Thioredoxin, a small bacterial protein that reduces disulfides, poses a mixed chemical problem. Around its active site, exposed nonpolar side chains lie among backbone polar groups and charged residues, so a binder must cover an oily surface while compensating for the water it strips from polar atoms. All structures and binding outcomes described here come from computation, not measurement.

Target sequence: MAILHVTTENFEKEVLQSKEPVLVDFWATWCGPCKALGPILEEVDAELSGKVKVAKINIDEEEALASQFRVMSIPTLLLFKDGKVVNKSVGLAPKDEVLEFAKS

Starting binder sequence: SEEIEEEVERMLEQLDEETLEEILEVFEEYGDMGLSIKEWIEKMKEVMLEYIEKVKDEELRERLKKALEEHPKEMLFTLADKVRKRLKEIRKAR

Backbone model:
């Protein structure tokens, strides 16, 4: 299953109202480290299917969401549980660290 | 872009640890003010020009100024990521 692309229109439903924890990646097309994180997130998504939902937010398309969550560095991962941010990871990280973050 | 990332890395290599710490503190302070990205860009451009002037390599300094003017969002977000990483590496190496 492809990683979900989240926008202002579906953010409430897909992230805030999710029954699963949601790992949200804030990224942009011009961000080299963000591109390197993409394949890692695909692997994490596959391994945590049914346990943690993985989603991506493009900050060029969704500046308001990035501003709302005070994302001023990318890549940034936010972990949402029950509609609240419970953890934040800034910068490119290896798969093991992303998995540990997603389960935190 | 790869070019902007390389230029920012070269900038940070030419700045001392104290200056890098100041830059990180500015990013953290302005990041916590609740500014929109547009407002944040406007304020950070002014502040970062002062730090770019501390770069001794004249050719690099001019390329950094051009990148900041032409691609401020990309430049500033890249700088924020790289300064945090650079300081973490310096502190870890001690």
């Amino acid at each position: 299953m492809a990683i979900l692309h989240v926008t202002t229109e579906n953010f409430e439903k897909e992230v805030l109202q999710s029954k699963e924890p949601v790992l949200v990646d804030f990224w942009a097309t011009w961000c080299g480290p963000c591109k390197a994180l993409g394949p890692i997130l695909e692997e994490v998504d596959a391994e945590l299917s049914g346990k943690v939902k993985v989603a991506k937010i493009n900050i060029d398309e969704e500046e308001a969401l990035a501003s709302q969550f005070r994302v001023m560095s990318i890549p940034t991962l936010l972990l949402f549980k029950d509609g609240k941010v419970v953890n934040k990871s800034v910068g490119l990280a290896p798969k093991d660290e992303v998995l540990e973050f997603a389960k935190s | 872009s790869e070019e902007i990332e390389e230029e920012v890395e070269r900038m940070l290599e030419q700045l001392d640890e104290e200056t890098l710490e100041e830059i990180l503190e500015v990013f953290e302070e302005y990041g916590d003010m609740g500014l929109s990205i547009k407002e944040w860009i406007e304020k950070m451009k002014e502040v970062m020009l002062e730090y770019i002037e501390k770069v001794k390599d004249e050719e690099l300094r001019e390329r950094l100024k051009k990148a900041l003017e032409e691609h401020p969002k990309e430049m500033l977000f890249t700088l924020a990521d790289k300064v945090r990483k650079r300081l973490k590496e310096i502190r870890k190496a001690r």

The binder is a helical miniprotein of 94 residues that meets the target mainly through helices 3 and 5. Each variant is built on the working design, the best so far, and compared with it. All swaps are in the binder.

## Lys73Met/Ala80Ser

In helix 5, Lys73 forms salt bridges with target Asp60 and Glu63 and leans on target Trp30, while Ala80 grazes target Met72 and Ser73. Predicted binding is much weaker, and the variant cannot be placed reliably. Losing the charge pairing is a plausible cause, although neither swap is tested alone.

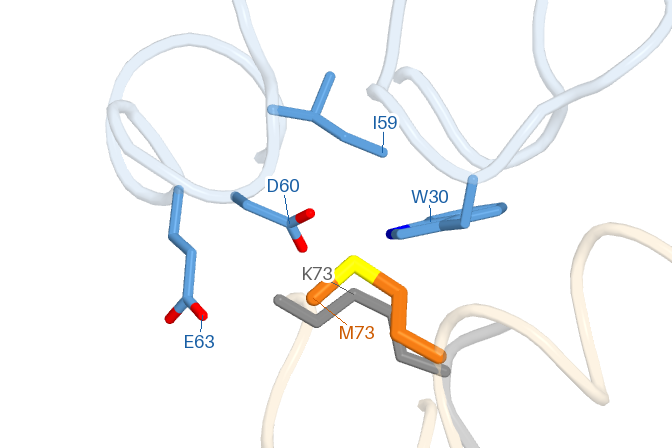
Lys73Met, with the old side chain gray, the new one orange, and target Trp30, Ile59, Asp60 and Glu63 blue. The close-ups each come from a single predicted structure, whose polar contacts are dashed; the text follows the consensus of the predictions, so the two can differ.

## Ile37Lys

Ile37, in helix 3, rests against target Glu63 and Met72, and its backbone hydrogen-bonds to target Ser67. Lysine makes predicted binding much weaker. No dependable pose emerges; the position probably prefers an uncharged side chain despite the nearby glutamate.

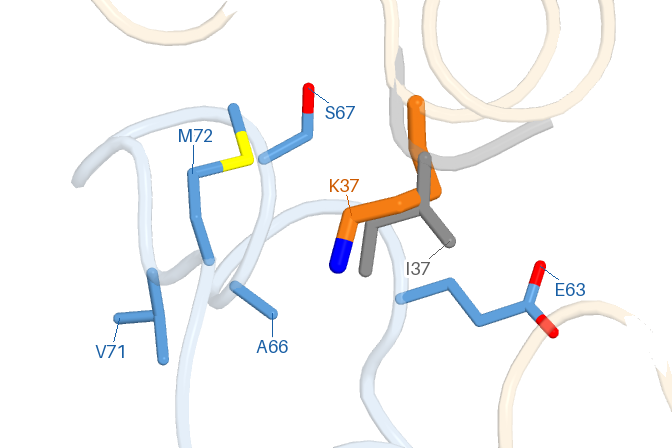
Ile37Lys beside target Glu63, Ser67 and Met72.

## Leu35Arg/Ala80Val

Loop residue Leu35 brushes target Ser67 and Met72, and Ala80 lightly meets target Met72 and Ser73. The pair gives weaker predicted binding. The binding mode is uncertain, so added charge and added bulk both remain possible causes.

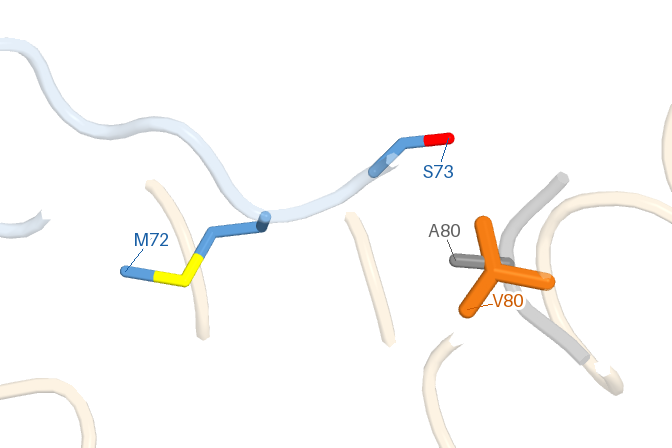
Ala80Val near target Met72 and Ser73.

## Glu28Lys/Asp81Arg

Glu28, in helix 2, has no persistent target contact, and Asp81, in helix 5, skims target Pro33, Ser73, Ile74 and Gly91. Reversing both charges leaves predicted binding much weaker. The complex is poorly defined, and the sparse original contacts do not explain the loss.

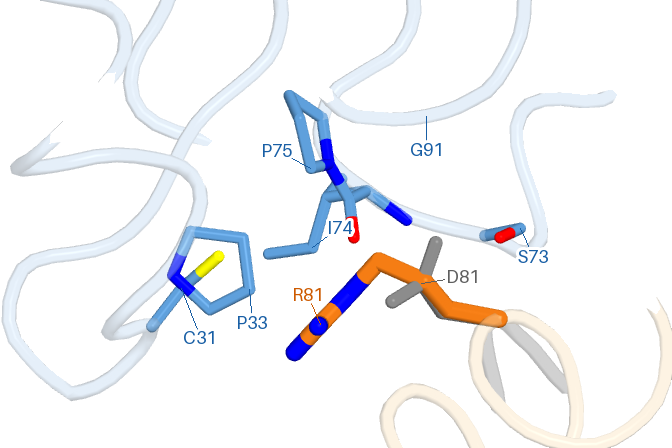
Asp81Arg, overlaid on the working design's pose, near target Pro33, Ser73, Ile74 and Gly91.

## Gly31Tyr/Thr78Tyr

Gly31, in helix 2, lies just within reach of target Arg70 and Met72, while Thr78, in helix 5, grazes target Trp30. Predicted binding is weaker. Tyr31 covers target Arg70 and Met72 and hydrogen-bonds to target Lys88; Tyr78 meets target Trp30, Cys31 and Pro33 and bonds to the nearby backbone. However, binder Ser1, Glu5 and Asp32 lose their hydrogen bonds, suggesting that the rings shift the binder's seating.

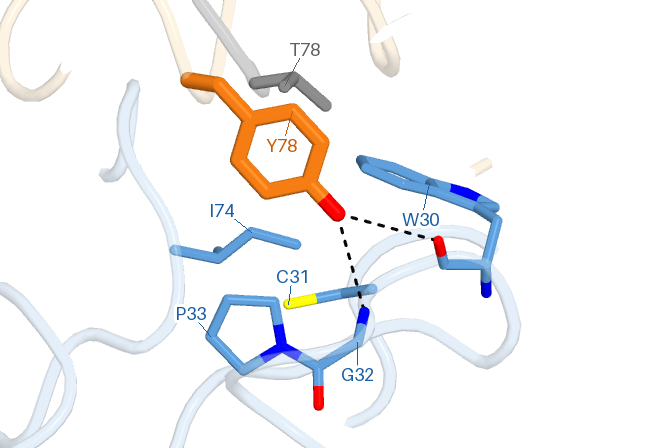
Thr78Tyr beside target Trp30, Cys31, Gly32 and Pro33.

## Ile37Met/Glu74Arg

Ile37 contacts target Glu63, Ser67 and Met72, and Glu74, in helix 5, lies against target Trp30. Predicted binding is stronger, and both swaps enter the working design. Met37 keeps the contacts with target Glu63 and Ser67, and Arg74 stays on target Trp30, though binder Ser1 and Lys73 lose their hold there. These contacts neither explain the gain nor assign it to one swap.

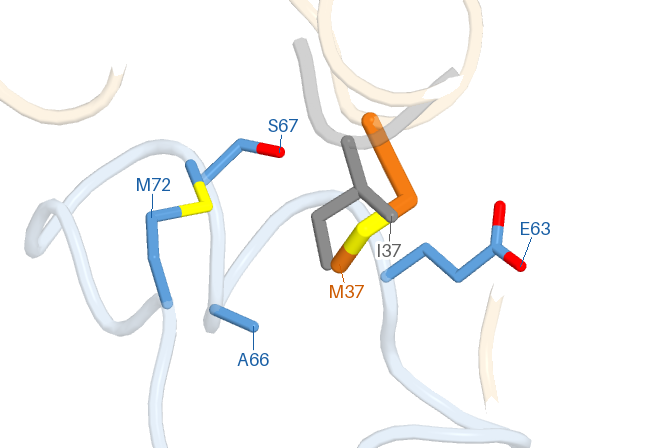
Ile37Met with target Glu63, Ala66, Ser67 and Met72.

## Leu35Gly/Phe77Pro

Leu35 only brushes target Ser67 and Met72, whereas Phe77, in helix 5, nestles among target Trp30, Ile59 and Val71 through Ile74. The variant shows much weaker predicted binding and has no reliable pose. Proline probably empties this hydrophobic hollow and distorts the helix, while glycine may loosen the loop.

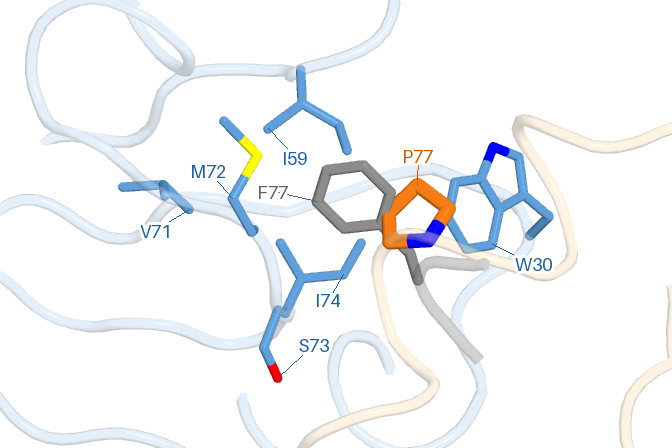
Phe77Pro, overlaid on the working design's pose, among target Trp30, Ile59, Met72 and Ile74.

## Trp40Val

Trp40, in helix 3, presses on target Met72. Predicted binding is essentially unchanged, and the working design keeps tryptophan. Valine reaches the same methionine, which suggests that a smaller nonpolar group suffices.

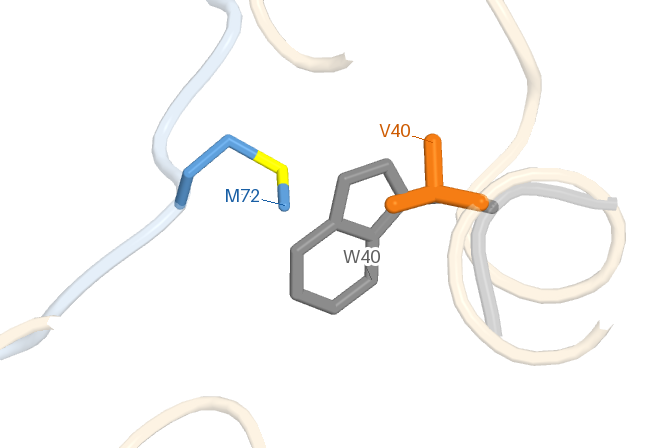
Trp40Val next to target Met72.

## Gly31Lys/Asp32Ala

In helix 2, Gly31 skims target Arg70 and Met72, and the Asp32 backbone hydrogen-bonds to that arginine. Together the swaps make predicted binding much weaker. Placement is uncertain, but adding a cation and removing an anion beside an arginine may cause repulsion.

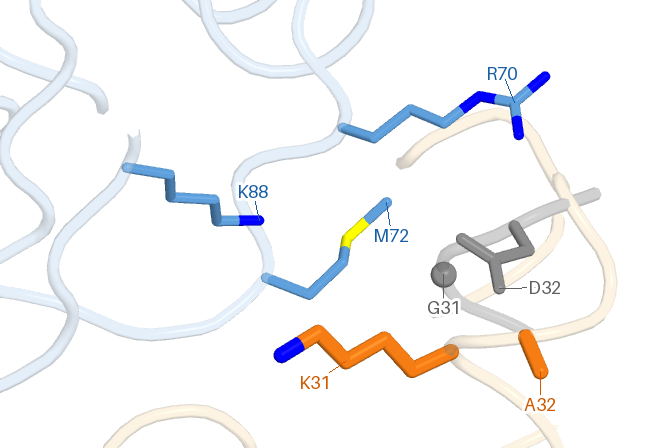
Gly31Lys/Asp32Ala near target Arg70, Met72 and Lys88.

## Gly31Trp

Gly31, lacking a side chain, makes only glancing contact with target Arg70 and Met72. With tryptophan, predicted binding is much weaker, even though the new residue lies along target Arg70, Val71 and Met72 and bonds to the arginine's backbone. These contacts leave the loss unexplained, but every variant enlarging position 31 fares worse, so space may be limited.

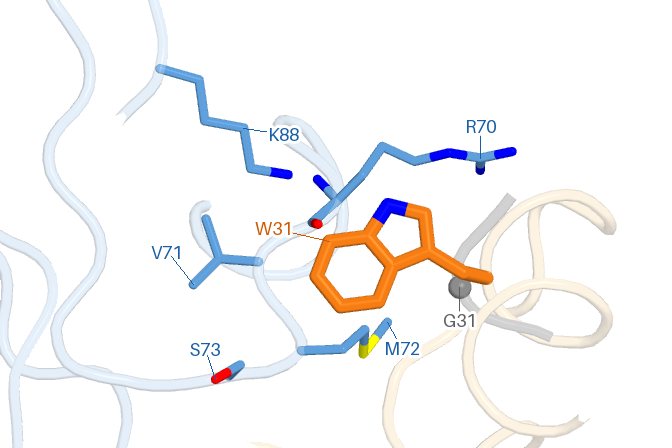
Gly31Trp alongside target Arg70, Val71 and Met72.

## Glu5Thr/Arg74Ser

Glu5, in helix 1, hydrogen-bonds to the backbone of target Gly32, and Arg74 rests on target Trp30. Predicted binding becomes much weaker, with no well-defined complex. The shorter side chains may fail to reach their partners.

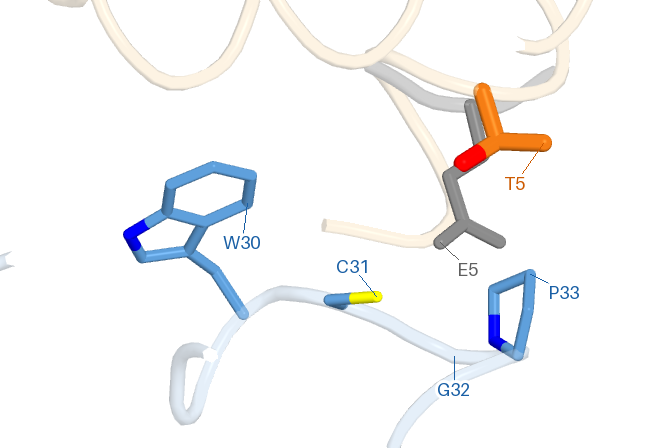
Glu5Thr near target Trp30, Cys31, Gly32 and Pro33.

## Asp32Glu/Trp40Glu

Asp32 bonds through its backbone to target Arg70, and Trp40 covers target Met72. The result is much weaker predicted binding and no trustworthy pose. Since valine is tolerated at position 40, a charge against methionine is a likelier culprit than lost size, though Asp32Glu may contribute.

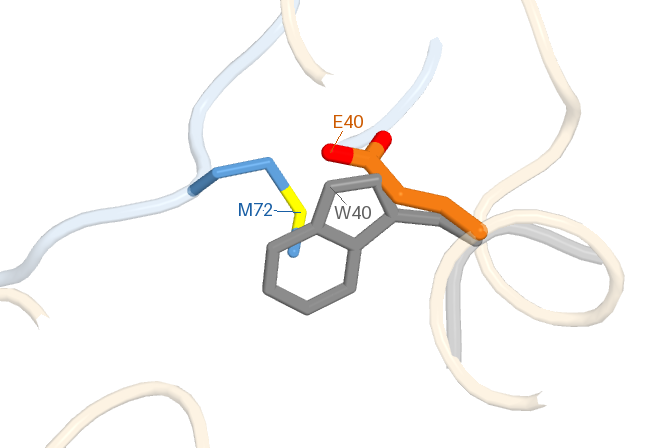
Trp40Glu beside target Met72.

## Lys73Arg/Arg84His

Lys73 pairs with target Asp60 and Glu63; further along helix 5, Arg84 hydrogen-bonds to target Ser73 and leans on target Val90. Predicted binding is much weaker, and the binder's position is unresolved. Arginine may suit the acidic pair poorly despite its charge, or histidine may fit badly against the valine.

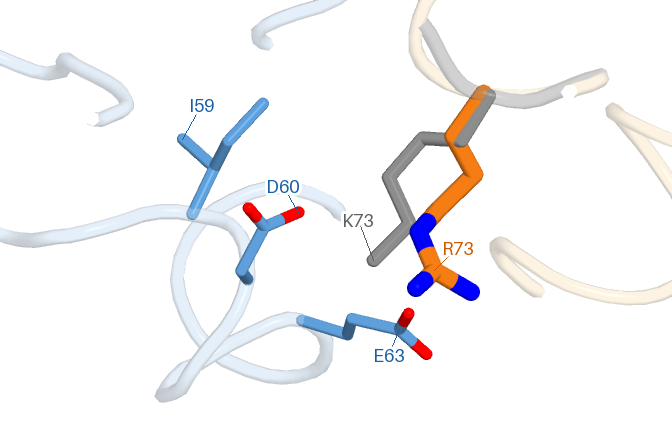
Lys73Arg, overlaid on the working design's pose, with target Ile59, Asp60 and Glu63.

## Arg84Ile

Arg84 combines a hydrogen bond to target Ser73 with packing against target Val90. Isoleucine gives much stronger predicted binding and joins the working design. It retains only the valine contact, while binder Phe27 replaces Trp40 against target Met72. A compact hydrocarbon probably suits valine better and avoids the cost of partly burying a charge.

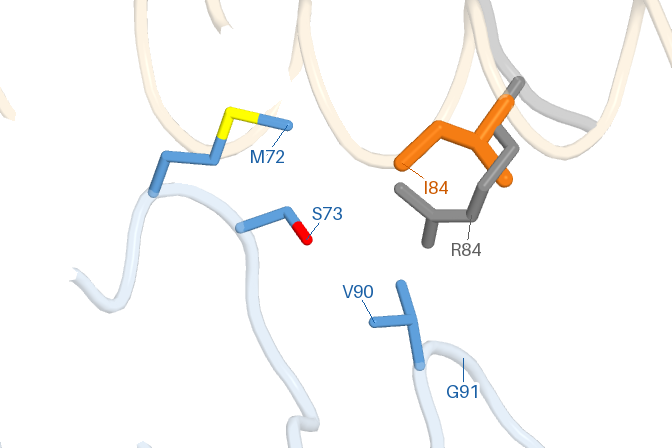
Arg84Ile with target Met72, Ser73, Val90 and Gly91.

## Phe27Tyr/Arg74Glu

Phe27, in helix 2, sits against target Met72, and Arg74 against target Trp30. Predicted binding is stronger, so both swaps are kept, returning position 74 to its starting glutamate. Each new residue keeps its predecessor's partner. Binder Ser1 regains its backbone bond to target Trp30 and binder Trp40 its contact with target Met72, while binder Asp32 loses its backbone bond to target Arg70. The recovered contacts may help, but neither swap can be credited alone.

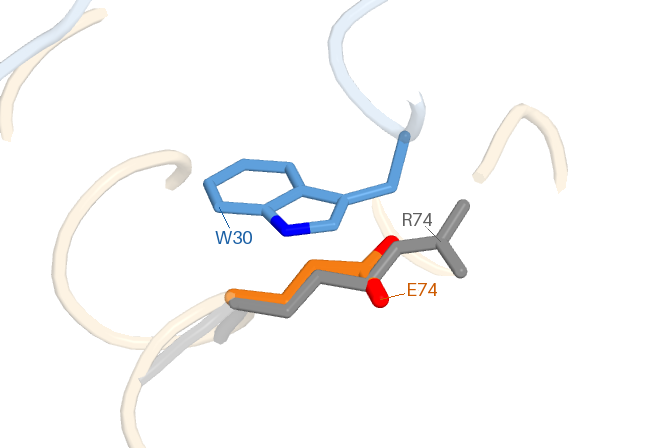
Arg74Glu beside target Trp30.

## Glu5Leu/Leu35Trp

Glu5 bonds to the backbone of target Gly32, and Leu35 grazes target Ser67. For this pair, predicted binding is much weaker. Both new side chains merely brush those partners, and the hydrogen bonds from binder positions 1 and 5 disappear. Leucine's side chain cannot hydrogen-bond, which probably loosens this end of the interface.

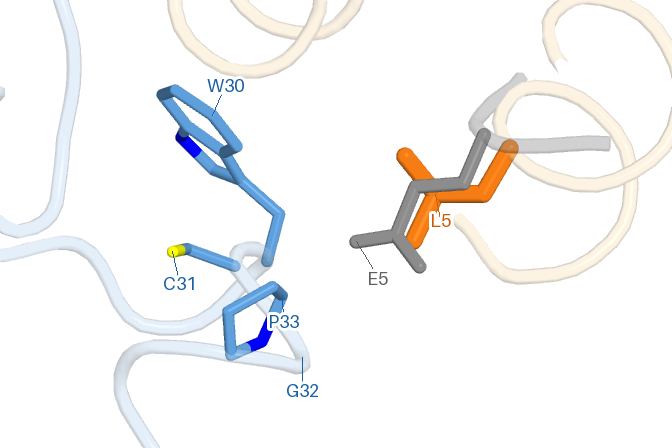
Glu5Leu near target Trp30, Gly32 and Pro33.

## Ser1Tyr/Ser36Leu

The N-terminal Ser1 shares a backbone hydrogen bond with target Trp30, and loop residue Ser36 skims target Ser67. The swaps yield much weaker predicted binding. Tyr1 lies against the tryptophan without the bond, and Leu36 gains no real contact. The lost bond or an exposed leucine may be responsible.

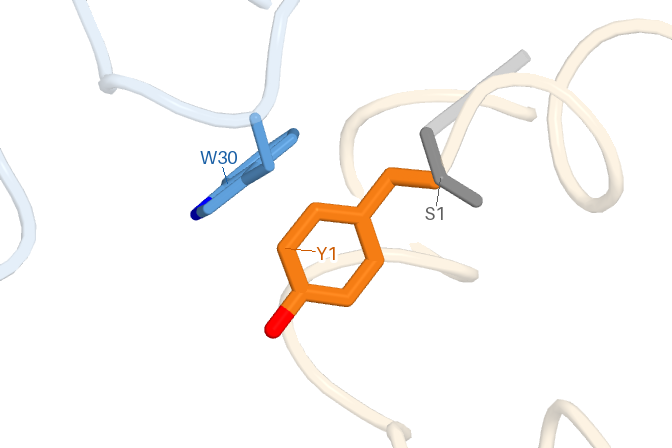
Ser1Tyr next to target Trp30.

## Ser36Tyr/Asp81Trp

Ser36 lightly meets target Ser67, and Asp81 borders target Pro33, Ser73 through Pro75, and Gly91. Predicted binding is much weaker, and no settled pose is found. One or both rings may be too large for the available space.

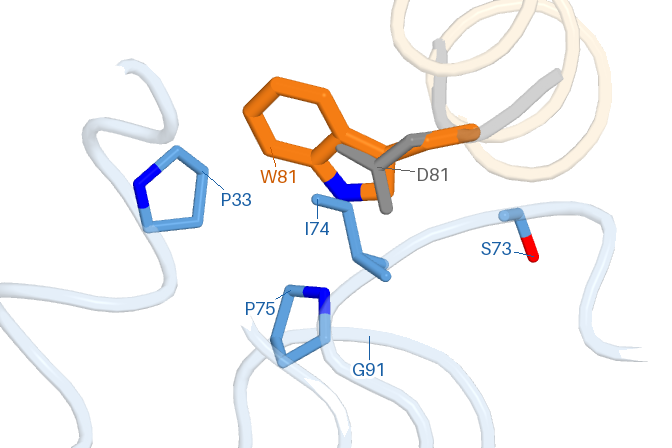
Asp81Trp among target Pro33, Ser73, Ile74, Pro75 and Gly91.

## The resulting design

The best design carries Phe27Tyr/Ile37Met/Arg84Ile. Its predicted binding is much stronger than that of the start, and its interface is modelled with confidence.

Final sequence: SEEIEEEVERMLEQLDEETLEEILEVYEEYGDMGLSMKEWIEKMKEVMLEYIEKVKDEELRERLKKALEEHPKEMLFTLADKVIKRLKEIRKAR

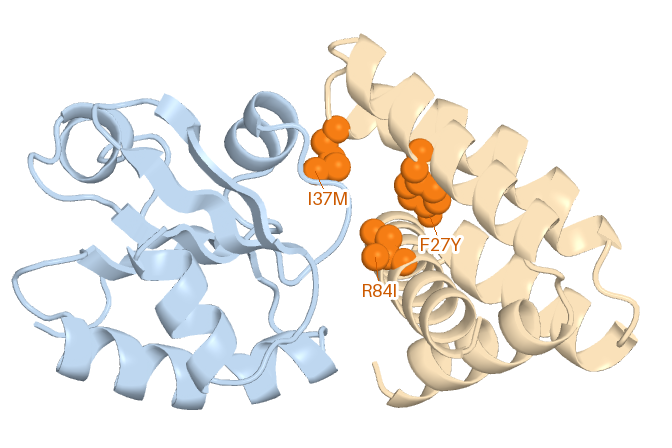
The final complex, with the target pale blue, the binder pale orange and side chains differing from the start as orange spheres.

The predictions favor a nonpolar center: an aromatic ring at binder position 77 among target Trp30, Ile59 and Ile74, and isoleucine at 84 against target Val90, the only gain traced to a single swap. They also favor uncharged packing residues at 27 and 40, over target Met72, and at 37, beside target Glu63.

Around this center, the favored design keeps polar anchors. Binder Lys73 pairs with target Asp60 and Glu63, and binder Asp32 with target Arg70. Binder Ser1, Glu5 and Lys88 bond to the target backbone at Trp30, Gly32 and Val90, respectively, and a long side chain at binder position 74 lies on target Trp30.

The predictions disfavor charge at binder position 37 and enlargement of Gly31. With less certainty, because the swaps come in pairs, they also argue against charge at 40, proline at 77, removal of the polar anchors, and bulky residues at lightly touching positions such as 35, 36, 78 and 81.